Student: The target is the pentacotripeptide-repeat region of a PRORP domain-containing protein from the BOP clade.

Target sequence: MKRTEEALGVLLHRMPDDLPNAISYSVILKSFCDSGRSQLALDLLQMMAKKGADHSPDVVAYNMVIDGFFKEGEVSKACDLFHEMIQQGVVPTVVTYNSVIDALCKARAMDKAEVVLRSMVHNGVHPNTVTYNSLIQGLWDS

Starting binder: MSRAAFDALSPSEKEAMARVLLLVGRLIDSIPDPAEQRRLFRRFDRAKPRFREFFEDLLERIERQ

Predicted structure:
């Protein structure tokens, strides 16, 4: 935790105060996720959320960290973050839902896939062919 | 899924799979385009015959509760 904050502090100090924009955050987040350090990316994402509207993470930022956690095998952390983005008012797209459902099916976490599918339908995001193909493969592929 | 892999699932995992099966079936049944519905049902039905008897037993038990 303290090392994470120190690393983020160094990166933010090297950037001009008047240029902490979406491009700068996206580069840092991607670097952490690509190097298998998605927990650092999450810590940055949460700091962005605390800084207010001008720095608030968008769908792309959440998706990047969620995908990073799935690649690292951190299924529960990925799901927690997915639900947090909804709680923060960041609306998932059909692409987001499909990506999460597919990853959960591949991880054999069908209880979690059910919750996400029900959220998708409840929020009026219509399942499409990609959604159904992921679910059918998760149910039957052995 | 192999029979051995299915047997290794916990009861709660088996129930989650059954609930997803039922939900997916209902969602496909509600698709307005008949060609898309038939294509998905063929894939849905083709994927399950290997474990059909096993899943039908589980679904009956869940429905009784």
């Amino acid at each position: 935790m303290k090392r994470t904050e120190e690393a983020l502090g160094v990166l933010l100090h090297r950037m001009p105060d008047d240029l902490p924009n979406a491009i700068s955050y996206s580069v840092i987040l991607k670097s952490f996720c690509d190097s298998g350090r998605s927990q650092l990316a999450l810590d940055l994402l949460q700091m962005m959320a605390k800084k207010g509207a001008d720095h608030s993470p968008d769908v792309v930022a959440y998706n990047m960290v969620i995908d990073g956690f799935f690649k690292e095998g951190e299924v529960s952390k990925a799901c927690d973050l997915f639900h947090e983005m909804i709680q923060q008012g960041v609306v998932p797209t059909v692409v987001t839902y499909n990506s999460v459902i597919d990853a959960l099916c591949k991880a054999r976490a069908m209880d979690k896939a059910e919750v996400v599918l029900r959220s998708m339908v409840h929020n009026g995001v219509h399942p499409n062919t990609v959604t159904y193909n992921s679910l059918i493969q998760g149910l039957w592929d052995s | 899924m192999s029979r051995a892999a299915f047997d290794a699932l916990s009861p709660s995992e088996k129930e989650a799979m059954a609930r997803v099966l039922l939900l997916v079936g209902r969602l496909i049944d509600s698709i307005p385009d008949p060609a898309e519905q038939r294509r998905l049902f063929r894939r849905f039905d083709r994927a399950k015959p290997r474990f059909r008897e096993f899943f039908e037993d589980l679904l009956e038990r869940i429905e009784r509760q």

All structures and binding changes here are computed, and none is confirmed by measurement.

The first variant is K48D. The binder's K48 only grazes the target's W140. Is the prediction stronger binding, weaker binding or no change?

Tutor: Much weaker, with no reliable bound structure. So slight a contact doesn't explain that, though reversing the charge may matter.

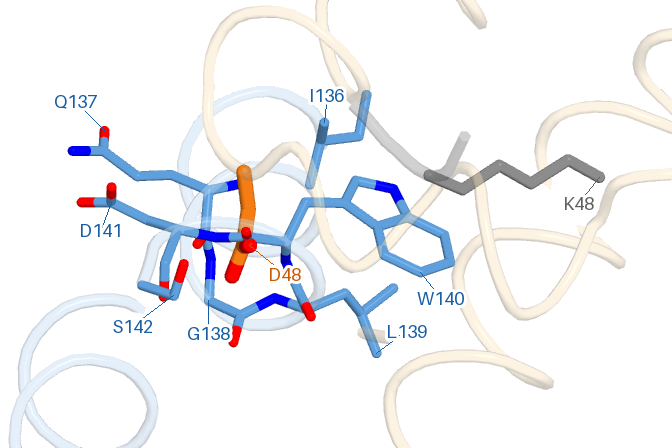
K48D overlaid on the starting pose near target W140 and D141, with the old side chain gray, the new one orange and target residues blue. Throughout, dashed lines are the polar contacts of just the one model drawn; some don't hold up in repeat predictions, and the text doesn't count them.

Student: Taking residues above 100 as the target's throughout, the binder's L21 rests against L139. Is L21N predicted to be enhancing, neutral or detrimental?

Tutor: Strongly detrimental, and the placement becomes uncertain. A polar amide probably makes a poor partner for the hydrophobic L139.

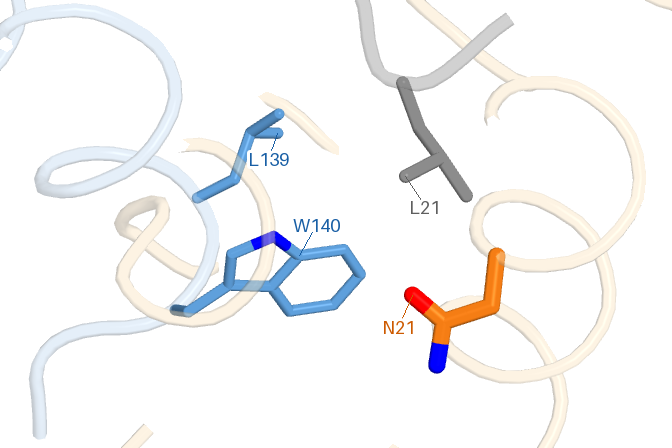
L21N overlaid on the starting pose beside target L139 and W140.

Student: V20 touches M110, E114 and L139, while A47 touches W140. Is V20L with A47V bad news for predicted binding?

Tutor: No, it's good news, and this variant becomes the incumbent, our best design so far. L20 adds L135 to its contacts and V47 adds L139. The binder's R50 gains a hydrogen bond to the W140 backbone, while M17 loses L139. Larger hydrophobic side chains probably fill the interface better, but neither mutation can be credited alone.

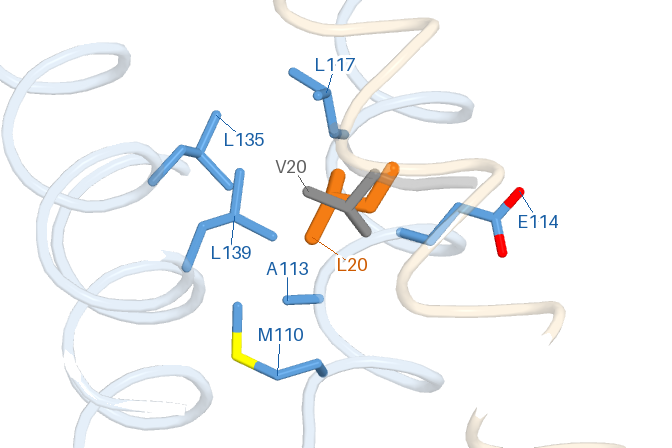
V20L among target M110, E114, L135 and L139.

Student: I28 lies against Y132. Does I28L reduce the predicted affinity?

Tutor: No, it seems steady, so the incumbent stays. Leucine also touches Y132, and its similar size and hydrophobicity presumably serve equally well.

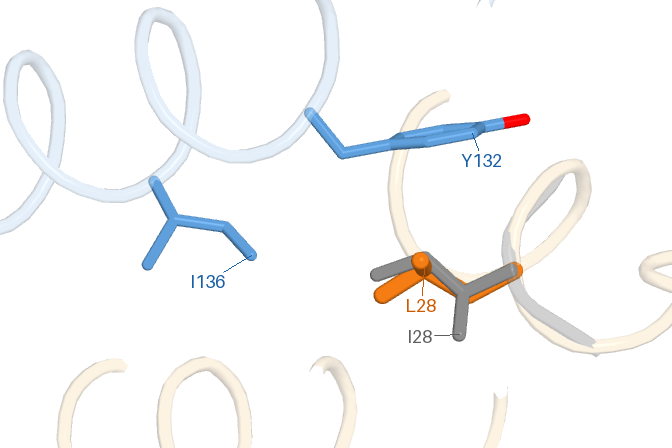
I28L beside target Y132 and I136.

Student: M17 now touches M110 and S142. Where does the prediction put M17R: stronger, weaker or unchanged?

Tutor: Stronger, and it joins the incumbent. R17 keeps the M110 contact and hydrogen-bonds to S142. Arginine likely suits this spot because its hydrocarbon stem can cover methionine while its polar tip reaches serine.

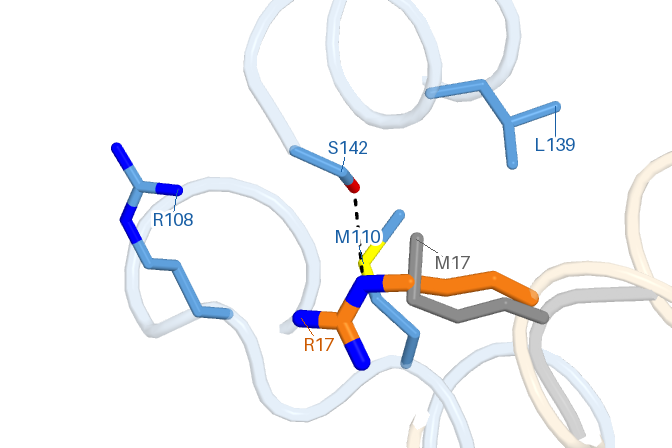
M17R near target R108, M110, L139 and S142.

Student: I28L comes up again on this new incumbent, where I28 still touches Y132. How is its computed effect classified?

Tutor: Neutral again, and I28 stays. The Y132 contact persists, suggesting that the position of the branch matters little here.

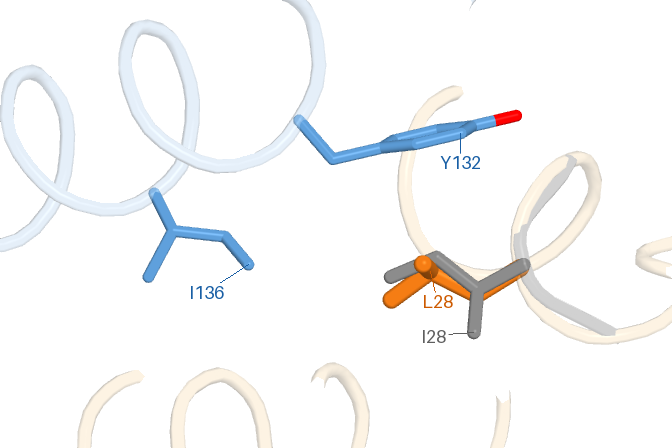
I28L next to target Y132 and I136.

Student: R46 only brushes W140. Is R46A bad news in the prediction?

Tutor: Neither good nor bad, so R46 remains. Alanine is just as marginal against W140, and the long charged side chain apparently contributes little.

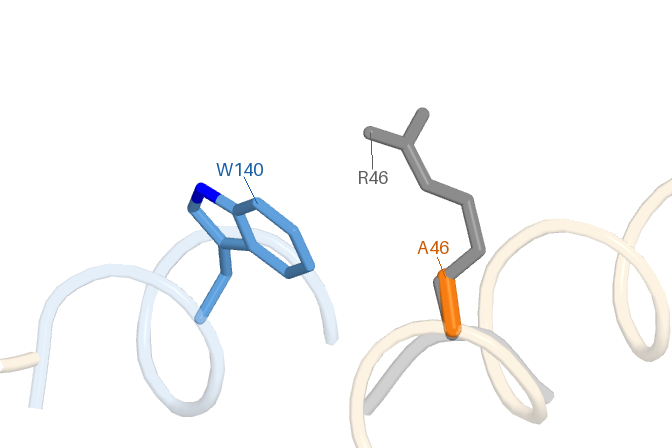
R46A near target W140.

Student: R43 hydrogen-bonds to N133 and leans on I136. Does R43K lower the expected affinity?

Tutor: No, it appears to hold, and the incumbent is unchanged. Lysine makes both contacts, probably because it too carries a hydrogen-bond donor on a long nonpolar stem.

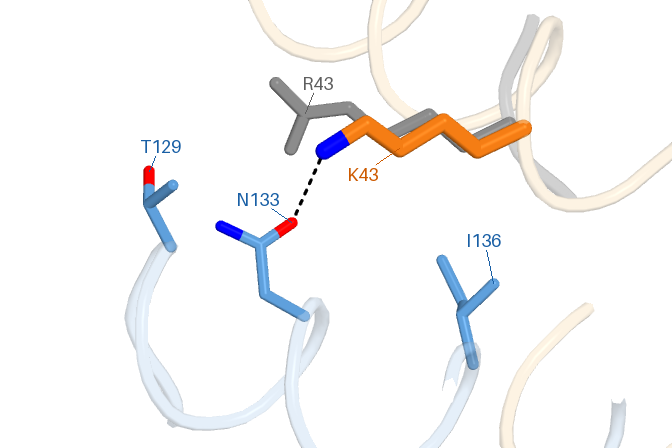
R43K beside target T129, N133 and I136.

Student: K14 has no consistent contact with the target. Does K14R make a stronger or weaker predicted binder, or neither?

Tutor: Neither, so it isn't kept. R14 preserves the charge and also lacks a lasting contact. R17 gains a hydrogen bond to the R108 backbone, without evident benefit.

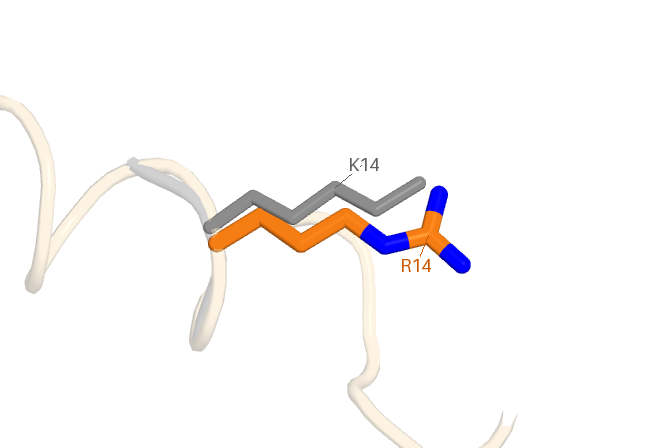
K14R, with no target residue close enough to be drawn.

Student: A16 touches D111, and L40 touches Y132. How would you classify the predicted effect of A16V with L40F?

Tutor: Strongly detrimental. V16 adds M110 and F40 adds T129, but the binder's I31 loses Y132, E36 loses its hydrogen bond to T129, and R19 comes near the similarly charged R118. Extra bulk may displace neighboring contacts, though either mutation could be responsible.

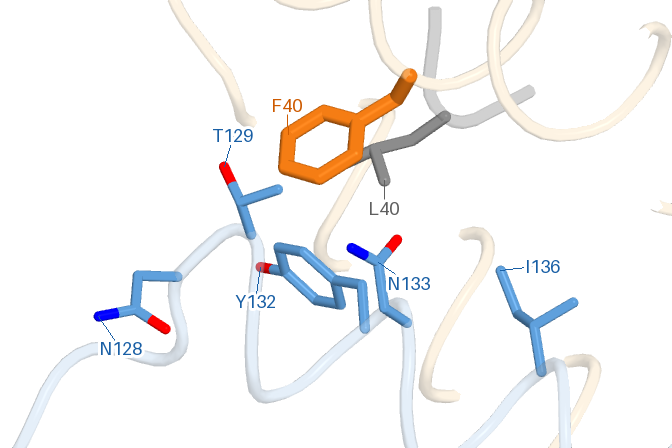
L40F near target T129, Y132, N133 and I136.

Student: L20 contacts E114, L135 and L139, and V24 contacts L135. Is L20A with V24S bad news for modelled binding?

Tutor: Yes, very bad, and no dependable pose emerges. Shrinking one side chain and making the other polar probably leaves the target's leucines poorly covered. Their separate effects are unknown.

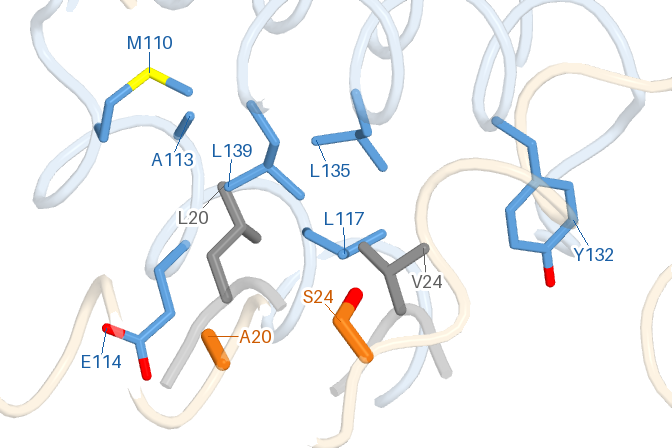
L20A and V24S overlaid on the incumbent's pose near target L117, L135 and L139.

Student: R43 bonds to N133, and both it and F44 touch I136. Does R43K with F44D reduce the predicted affinity?

Tutor: Yes, it seems to fall sharply, leaving no trustworthy pose. R43K alone is neutral, which points to F44D. Putting a charged carboxylate against the hydrophobic I136 is likely costly.

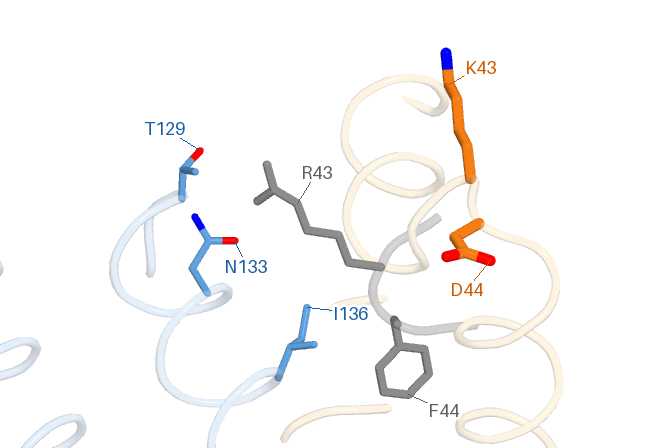
R43K and F44D overlaid on the incumbent's pose near target T129, N133 and I136.

Student: R17 touches M110 and hydrogen-bonds to S142. Is R17V expected to bind more strongly, more weakly or the same?

Tutor: Much more weakly. Valine keeps M110 but loses the S142 bond, and both L20 and L21 lose L139, although the binder's M1 gains a backbone hydrogen bond with W140. Since methionine also trails arginine, this position probably rewards both reach and a polar tip.

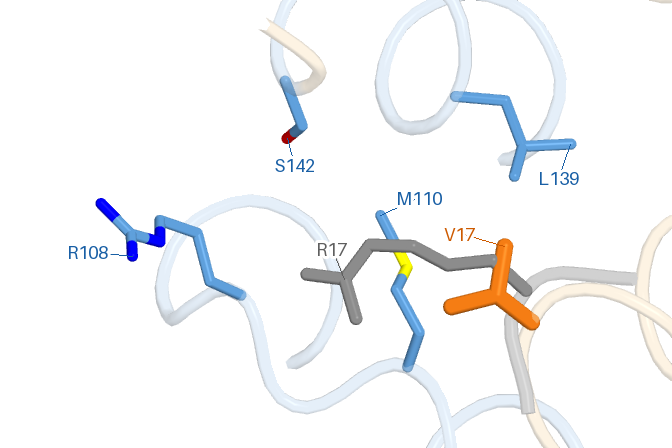
R17V near target M110, L139 and S142.

Student: F44 sits against I136. Is F44V enhancing, neutral or detrimental in the model?

Tutor: Detrimental. Valine still touches I136, but presumably covers less of it than the ring does. The loss is milder than in the aspartate variant, consistent with a need for both hydrophobicity and bulk.

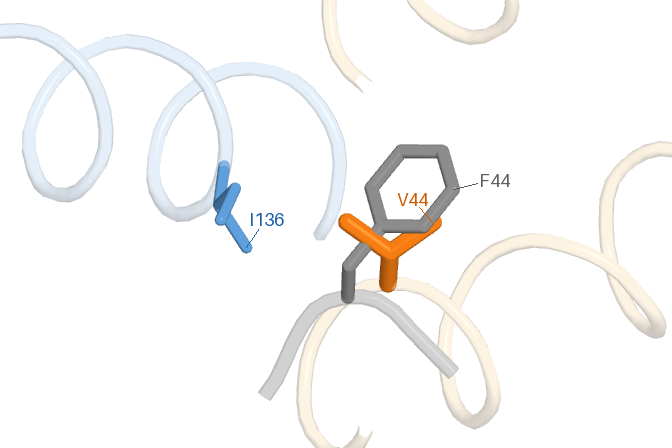
F44V against target I136.

Student: P49, in the binder's third helix, makes no lasting target contact. Is P49R bad news for predicted binding?

Tutor: No, it's good news, and the mutation is carried forward. R49 makes no lasting contact either, but M1 gains a backbone hydrogen bond with W140, and A16 reaches M110. The effect looks indirect: proline lacks the backbone NH that helices use for hydrogen bonding, so replacing it may steady this one.

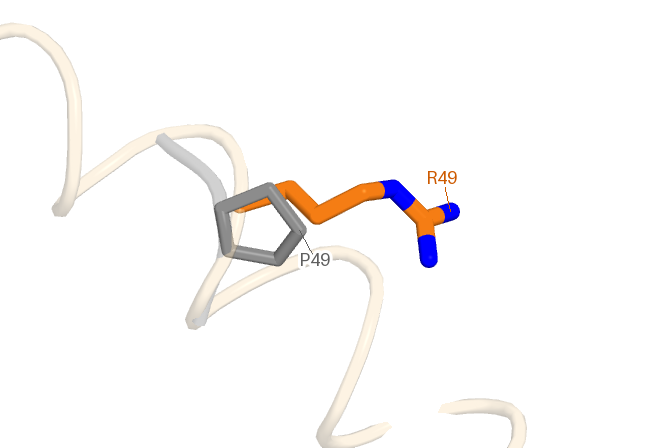
P49R, with no target residue near enough to be drawn.

Student: A16 now touches both M110 and D111. Does A16K reduce the computed affinity?

Tutor: Yes, it seems to drop, and A16 stays. Lysine only skims D111 and E114 despite their opposite charge, while R17 loses M110 and R19 no longer nestles against E114. The site may be too tight for a long side chain.

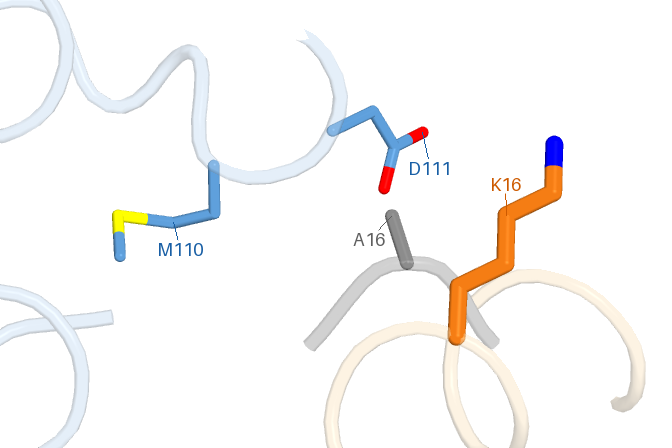
A16K beside target M110 and D111.

Student: L27 touches L117, V121 and Y132. Which bin does the prediction give L27F: stronger, weaker or no change?

Tutor: Weaker, by a large margin. Phenylalanine retains only Y132. Elsewhere, R17 trades its packing on S142 for L139, V24 reaches I136 and E36 settles against T129, but the M1 bond to W140 and the A16 contact with M110 disappear. The rigid ring probably fits poorly where leucine sits, shifting the binder.

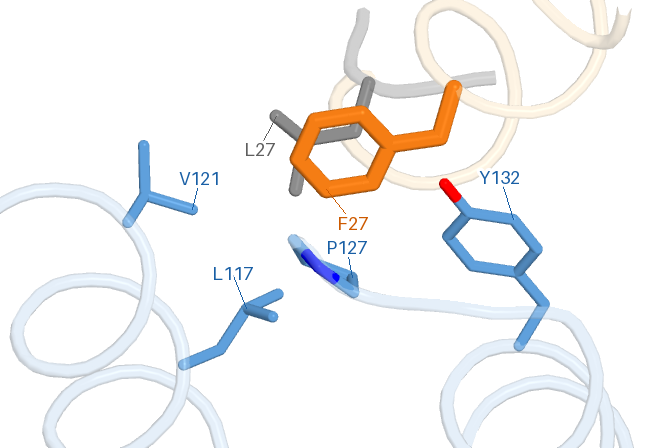
L27F among target L117, V121, P127 and Y132.

Student: Which design comes out best overall?

Tutor: The incumbent carrying M17R, V20L, A47V and P49R. Its predicted binding is far better than the starting design's, and its modelled interface is confident.

Final binder: MSRAAFDALSPSEKEARARLLLLVGRLIDSIPDPAEQRRLFRRFDRVKRRFREFFEDLLERIERQ

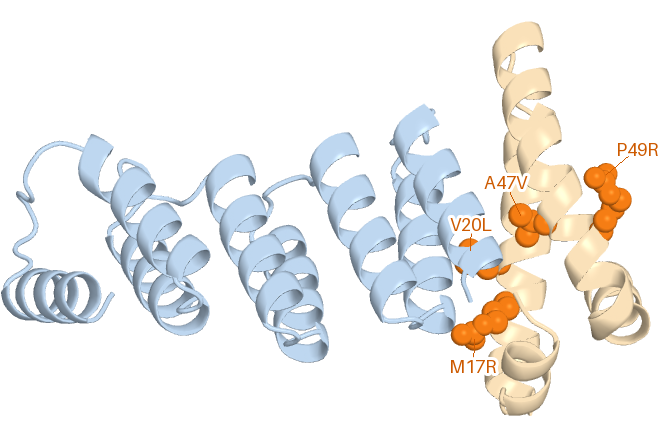
The final complex, with the target pale blue, the binder pale orange and side chains that differ from the start as orange spheres.

Student: What does this target want from a binder?

Tutor: The predictions favor close-fitting hydrophobic side chains along the binder's second and third helices. L20, L21 and V24 cover the target's L135 and L139, while L27 fits among L117, V121 and Y132. Position 28 accepts isoleucine or leucine against Y132, position 44 prefers a large hydrophobic residue over I136, and V47, introduced together with L20, meets L139 and W140.

Around this core, they favor arginine at 17 to span M110 and S142, arginine or lysine at 43 for N133, and a small residue at 16. The final model also pairs R19 with E114 and E36 with T129, though neither binder position is varied. Away from the contacts, arginine is preferred to proline at 49.

The predictions argue against polar or charged replacements in the hydrophobic core, valine at 17 or 44, lysine at 16, a ring at 27, aspartate at 48, and enlarging 16 and 40 together. Extra bulk seems useful only where neighboring contacts largely survive it.